Q: Which surface of the target does this nanobody cover? The target is an OmpA-like domain-containing protein from a Hydrogenophaga species, possibly a single domain of it.

Target sequence: MDVPGTSAFDKGRSAVTPGLARQLNDLGKRLESRPTFRVHIVGNGDEGRSDAANRLLAQDRAMSVRDYLLARGADITRLTTEGKAGSRVLELRVEK

Starting nanobody: EVQLQESGGGLVQAGGSLRLSCAASGSLSNVYMMGWYRQAPGKQREVVAVILRDGSTKYVDSVKGRFTISRDNAKNTVYLQMNSLKPEDTAVYYCNVAKSLGYFYNEWGKGTLVTVSS

A: It covers one face of a helix bearing both acidic and nonpolar side chains, the stretch just after it, and a neighboring loop. All structures here are computed, and each change in binding is a model's estimate rather than a measurement. Residues are numbered sequentially along each chain, without an antibody scheme.

Q: What happens on mutating Asn106 to Arg in the binder's CDR3?

A: Predicted affinity increases, and this design becomes the reference, the best so far, on which new mutations are made. Asn106 hydrogen bonds to target Asp67. The longer, positively charged arginine forms salt bridges with both Asp60 and Asp67 and rests against Ser64, so it seems to suit this acidic part of the target helix.

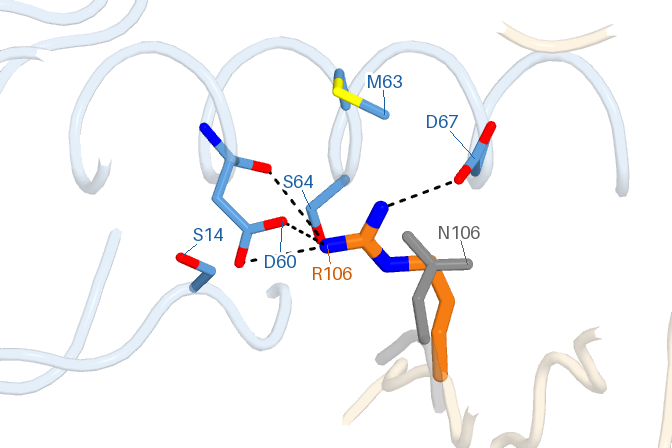
Asn106 to Arg, with the old side chain gray, the new one orange, and target residues including Asp60, Ser64 and Asp67 blue. Only one of the repeated predictions is pictured each time, with dashes for its possible hydrogen bonds; the text follows the consensus of the predictions, so the two can differ.

Q: What about Asp54 to Ser with Lys58 to Gln, both in CDR2?

A: The pair is favored by the calculation and joins Arg106 in the reference. Lys58 lies against target Gly73, Ala74 and Ile76, whereas the glutamine amide hydrogen bonds to the backbone of Ala74 and Ile76. Those bonds are a plausible cause, since binder position 54 makes no lasting contact, but neither mutation is tested alone.

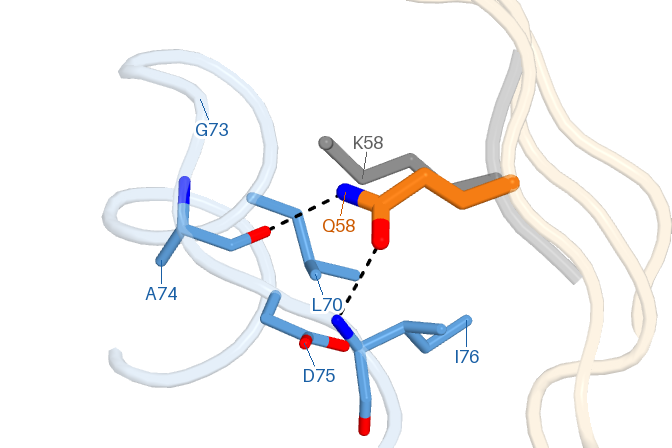
Lys58 to Gln beside target Gly73, Ala74, Asp75 and Ile76.

Q: And Tyr32 to Gln with Met34 to Arg, in CDR1?

A: They are predicted to improve binding, and both are carried forward. Neither old residue holds a contact with the target. Afterward, Gln32 only grazes target Ala71 and Arg34 remains out of contact, so the contacts leave this gain unexplained.

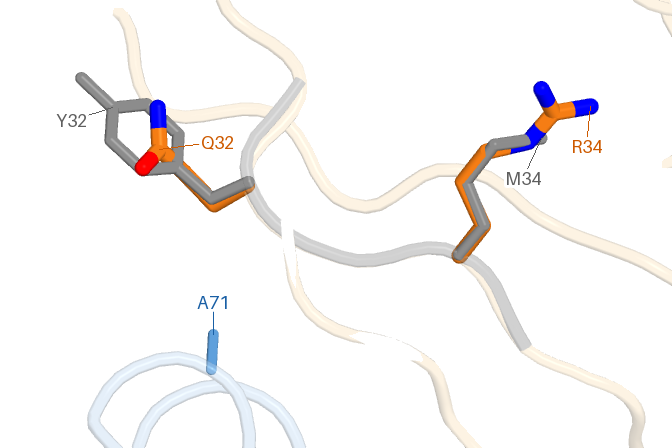
Tyr32 to Gln and Met34 to Arg, with target Ala71.

Q: How does Tyr103 to Arg with Phe104 to Met fare in CDR3?

A: Predicted affinity decreases, so the reference stays. Arg103 replaces a hydrogen bond to target Asp10 with a salt bridge. Phe104 sits among target Val16, Asp67, Tyr68 and Ala71, with a backbone hydrogen bond to Val16. Methionine keeps that bond but misses Ala71, and may fill the space less well than a ring.

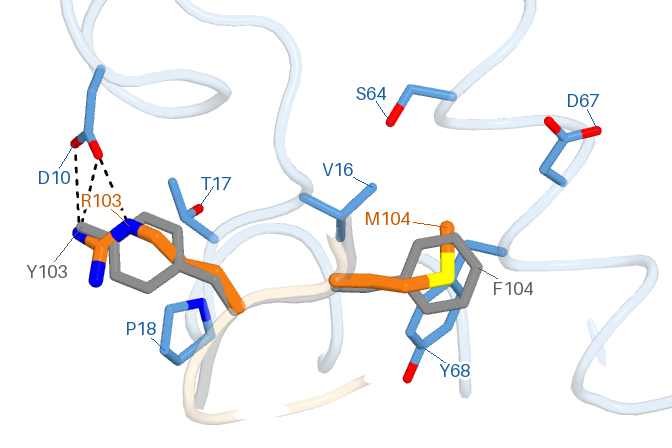
Tyr103 to Arg and Phe104 to Met, with target Asp10, Val16, Asp67 and Tyr68.

Q: What comes of Leu52 to Val in CDR2, together with Phe104 to Thr?

A: This design is disfavored by the calculation. Val52 touches target Ala71 just as leucine does. The small, polar threonine, however, gives up all of phenylalanine's contacts and meets only target Ser64. Binder Tyr103 and Tyr105 lose contacts too, suggesting that position 104 helps seat its neighbors.

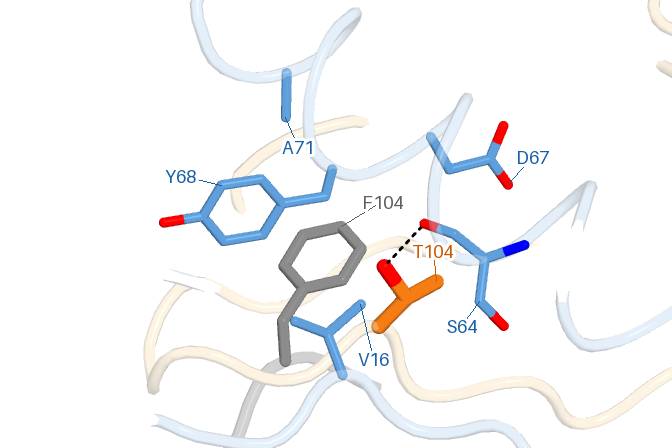
Phe104 to Thr among target Val16, Ser64, Tyr68 and Ala71.

Q: What does Tyr103 to Arg do alone?

A: Predicted affinity is essentially unchanged, and the reference keeps tyrosine. Arginine pairs with target Asp10 and preserves the packing against Ala15, Thr17 and Pro18. This points to Met104 as the liability when the two mutations come together.

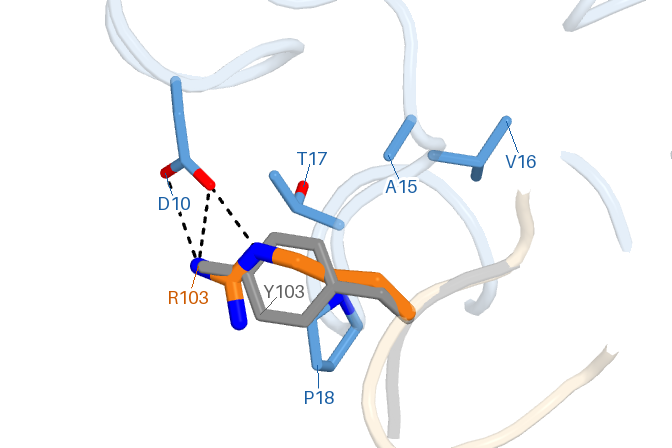
Tyr103 to Arg beside target Asp10, Ala15, Thr17 and Pro18.

Q: And Phe104 to Tyr by itself?

A: It is predicted to impair binding. Tyrosine retains phenylalanine's contacts and even adds a hydrogen bond to the backbone of target Asp67, so the contacts do not account for the loss. Perhaps burying the hydroxyl costs more than that bond repays.

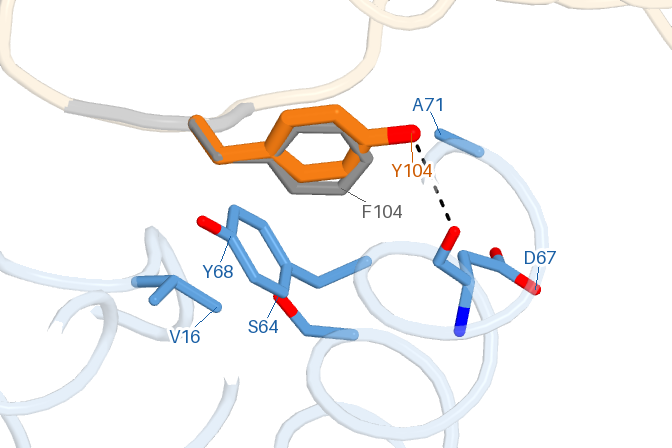
Phe104 to Tyr among target Val16, Asp67, Tyr68 and Ala71.

Q: What about Tyr59 to Ala in CDR2, with Tyr103 to Phe?

A: The calculation is indifferent, and neither is kept. Lacking the hydroxyl, Phe103 loses the hydrogen bond to target Asp10 but still lies against Ala15, Thr17 and Pro18, so that bond appears dispensable. Binder position 59 only skims the target with either side chain.

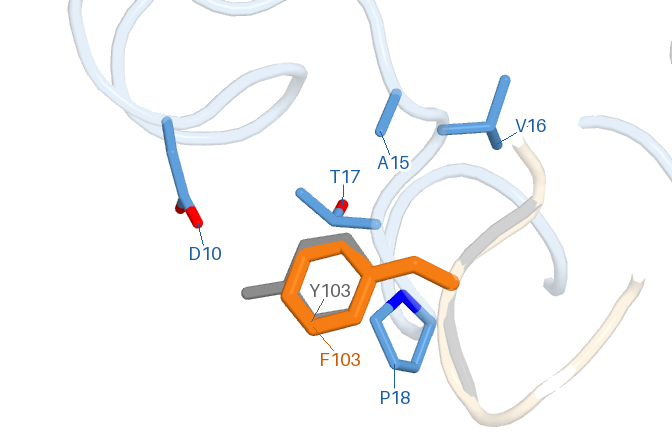
Tyr103 to Phe, with target Asp10, Ala15, Thr17 and Pro18.

Q: How does the design with Leu52 to Phe and Phe104 to Met compare?

A: Predicted affinity decreases sharply. Phe52 reaches target Leu70 as well as Ala71, but Met104 loses Ala71 and Val16, including the backbone bond. Binder Met33 also parts from target Ala71. The bulkier residue at 52 may compound a poor fit at 104, though their shares cannot be separated.

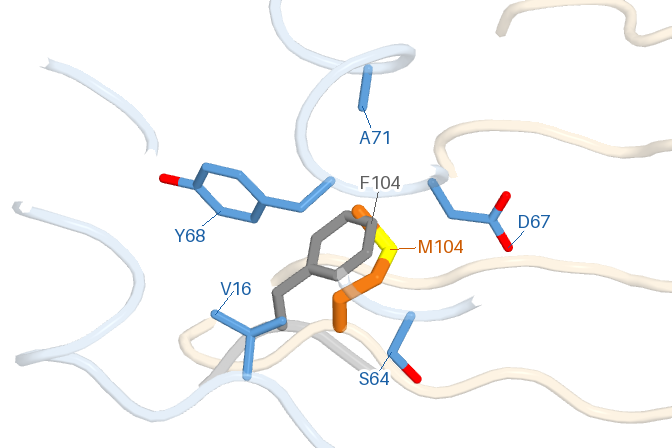
Phe104 to Met among target Val16, Asp67, Tyr68 and Ala71.

Q: What follows from Ser54 to Asn with Arg106 to Asn?

A: Predicted binding holds about level, and the reference stands. Binder position 54 still has no stable contact, while Asn106 trades the salt bridges for a hydrogen bond to target Asp67. Given arginine's earlier gain, the contacts do not explain this. Its advantage may depend on the rest of the sequence.

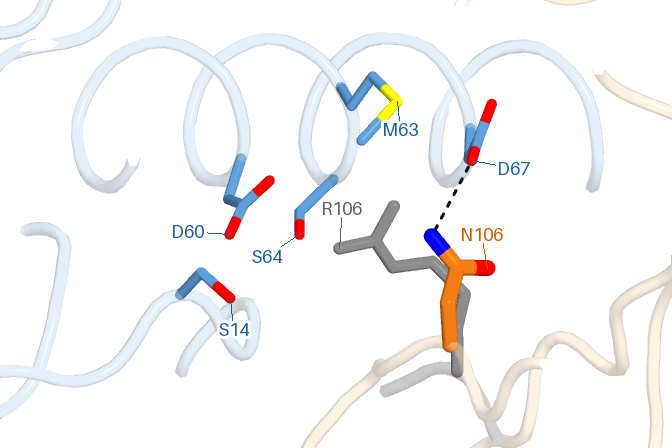
Arg106 to Asn beside target Asp60, Ser64 and Asp67.

Q: And Tyr59 to Arg with Phe104 to Tyr?

A: The calculation disfavors the pair. Arg59 only brushes target Ile76, and Tyr104 keeps the ring's packing and the backbone bond, although binder Tyr105 loses target Ala15. The result agrees with that of Tyr104 alone.

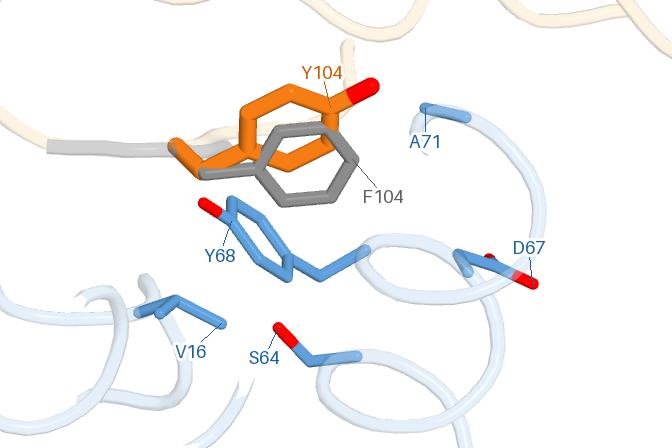
Phe104 to Tyr, with target Val16, Asp67, Tyr68 and Ala71.

Q: What about Val50 to Asn in CDR2 and Asn96 to Tyr in CDR3?

A: There is no clear change in predicted affinity, so neither is adopted. Both positions stay at the fringe of contact, 50 near target Leu70 and 96 near target Asp67. Binder Gln58 swaps its hydrogen bond to the backbone of target Ile76 for one to Leu70, possibly an even exchange.

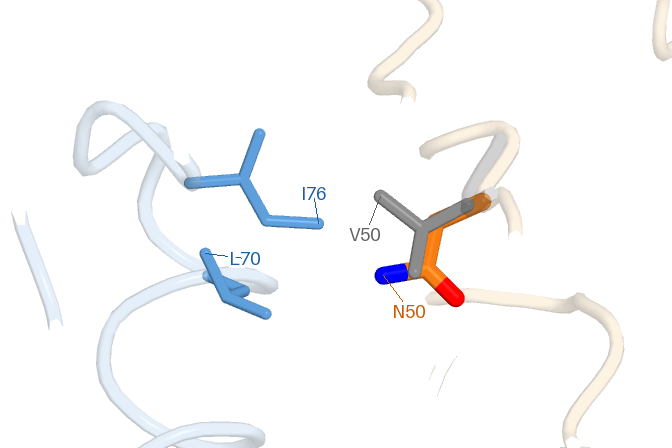
Val50 to Asn near target Leu70 and Ile76.

Q: How does Gln58 to Tyr with Arg106 to Asn turn out?

A: It is predicted to impair binding severely. Tyr58 rests on target Ile76 without glutamine's hydrogen bonds to the backbone, and Asn106 again forgoes the salt bridges. Because Asn106 is tolerated in another design, suspicion falls on Tyr58, or on losing both sets of polar contacts at once.

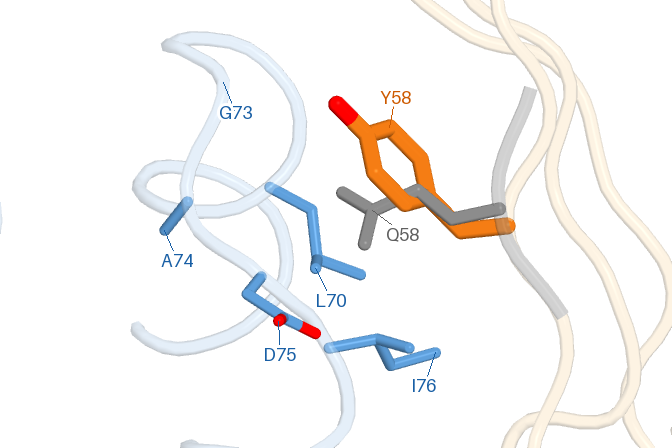
Gln58 to Tyr beside target Ala74, Asp75 and Ile76.

Q: What of Met33 to Pro in CDR1, with Arg106 to Phe?

A: This design is strongly disfavored by the calculation. Met33 lies across target Asp67, Leu70 and Ala71, and proline holds none of them. Phe106 touches target Asp67 but offers no charge to pair with it. Lost packing and lost salt bridges could both contribute.

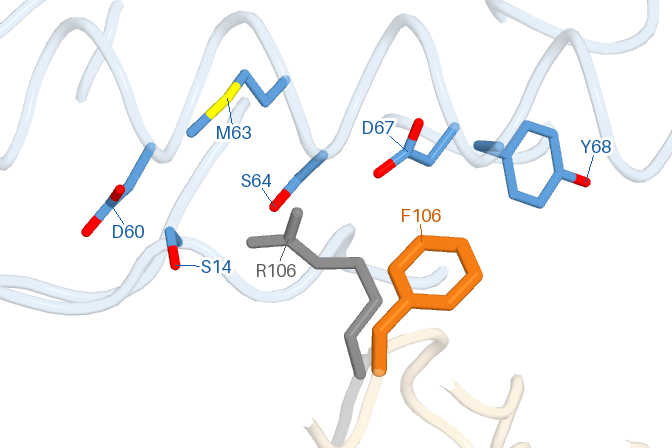
Arg106 to Phe, with target Asp60, Ser64 and Asp67.

Q: And Tyr59 to Phe with Tyr103 to Trp?

A: Predicted affinity stays much the same, so the reference is unchanged. Tryptophan, whose ring also carries a hydrogen bond donor, bonds to target Asp10 and covers Ala15, Thr17 and Pro18 as tyrosine does. Phe59 remains marginal. This patch of the target seems to accept various large side chains.

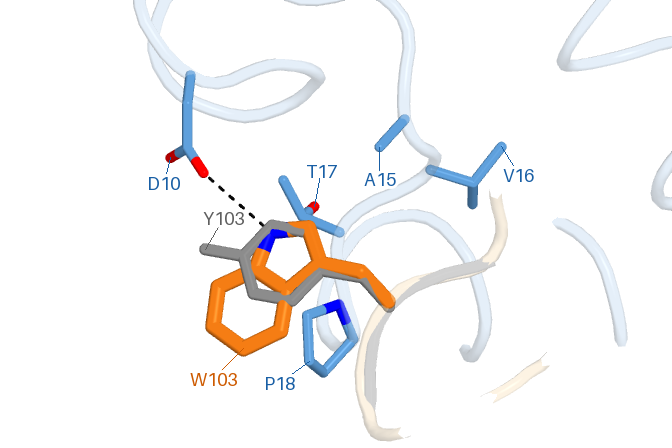
Tyr103 to Trp beside target Asp10, Ala15, Thr17 and Pro18.

Q: What happens with Met33 to Trp and Phe104 to Ser?

A: Predicted affinity decreases greatly, and the nanobody shifts on the target. Trp33 keeps none of methionine's contacts, while Ser104 loses the ring's packing and the backbone bond, merely grazing target Ala15. Both original residues meet the target helix around Ala71, so replacing them together probably removes a shared nonpolar anchor.

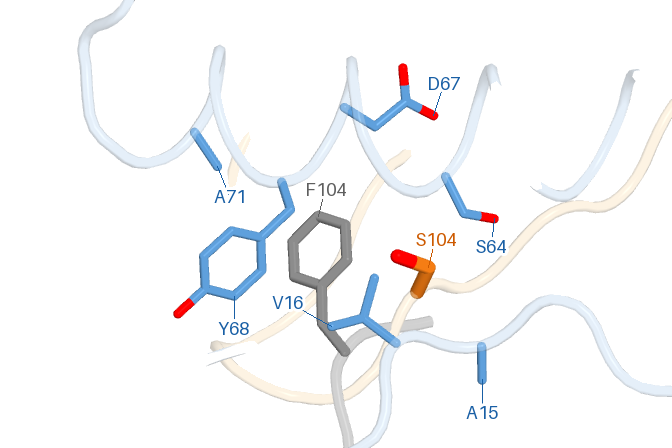
Phe104 to Ser, with target Ala15, Val16, Tyr68 and Ala71.

Q: How about Tyr59 to Thr with Arg106 to Lys?

A: The calculation shows no real preference, and the reference is retained. Lysine keeps the salt bridge to target Asp67 but not the one to Asp60, which suggests the latter is optional. Thr59, like tyrosine, scarcely meets target Ile76 and Thr77.

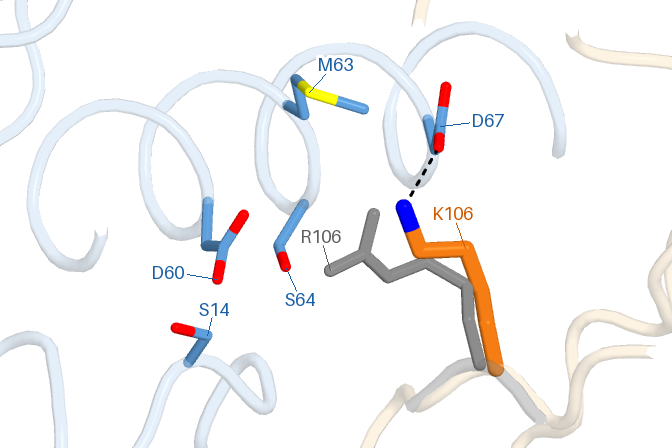
Arg106 to Lys beside target Asp60, Ser64 and Asp67.

Q: And Tyr59 to Phe with Phe104 to Leu?

A: The pair is predicted to impair binding greatly. Leucine still touches target Asp67 and Tyr68, but loses Ala71, Val16 and the backbone bond. Phe59 remains peripheral and is tolerated in another design, making Leu104 the likelier cause. Nonpolar character alone seems insufficient there.

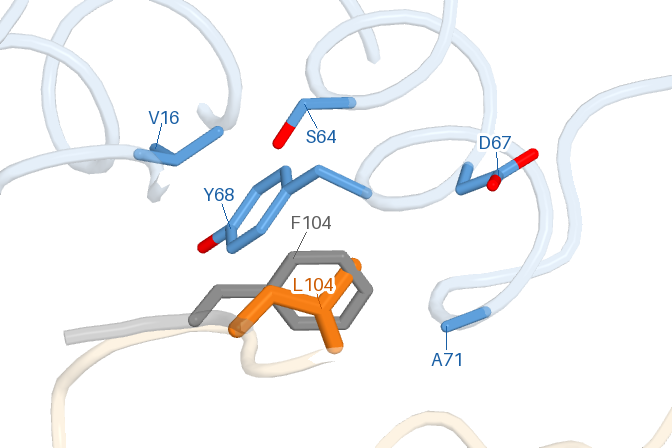
Phe104 to Leu among target Val16, Asp67, Tyr68 and Ala71.

Q: Which design is best overall?

A: It is the one combining Tyr32 to Gln, Met34 to Arg, Asp54 to Ser, Lys58 to Gln and Asn106 to Arg. The calculation favors it strongly over the start and models its interface with confidence.

Final sequence: EVQLQESGGGLVQAGGSLRLSCAASGSLSNVQMRGWYRQAPGKQREVVAVILRSGSTQYVDSVKGRFTISRDNAKNTVYLQMNSLKPEDTAVYYCNVAKSLGYFYREWGKGTLVTVSS

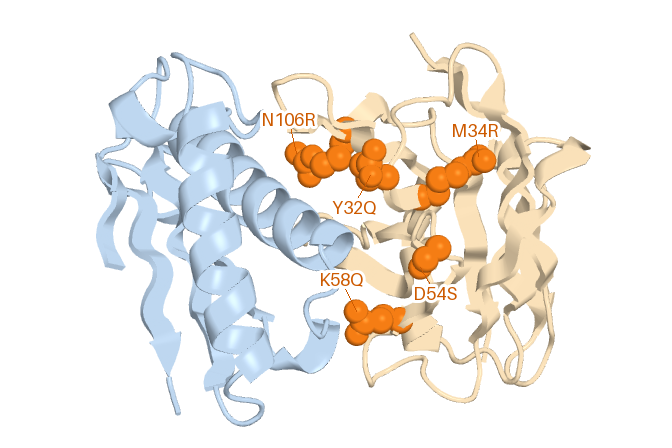
The final complex, with the target pale blue, the binder pale orange and side chains that differ from the start as orange spheres.

Q: What does this target want from a binder?

A: The predictions most consistently favor phenylalanine at binder position 104, spanning target Val16 and the helix at Asp67, Tyr68 and Ala71. They also favor Met33 against that helix and Gln58 bonding to the backbone of target Ala74 and Ile76, though the evidence for both comes from paired mutations. At binder position 106 they favor a polar partner for target Asp67, with arginine giving a gain and lysine or asparagine sufficing in some designs. The binder's framework completes the modelled interface, with Tyr37 on target Asp67, and Val47 and Val60 on target Ile76.

There is more freedom at binder position 103, where tyrosine, phenylalanine, tryptophan and arginine fare alike, and at the peripheral position 59. The predictions argue against replacing Phe104, even with tyrosine or leucine, and against combinations that strip away the packing of Met33 or the hydrogen bonds of Gln58.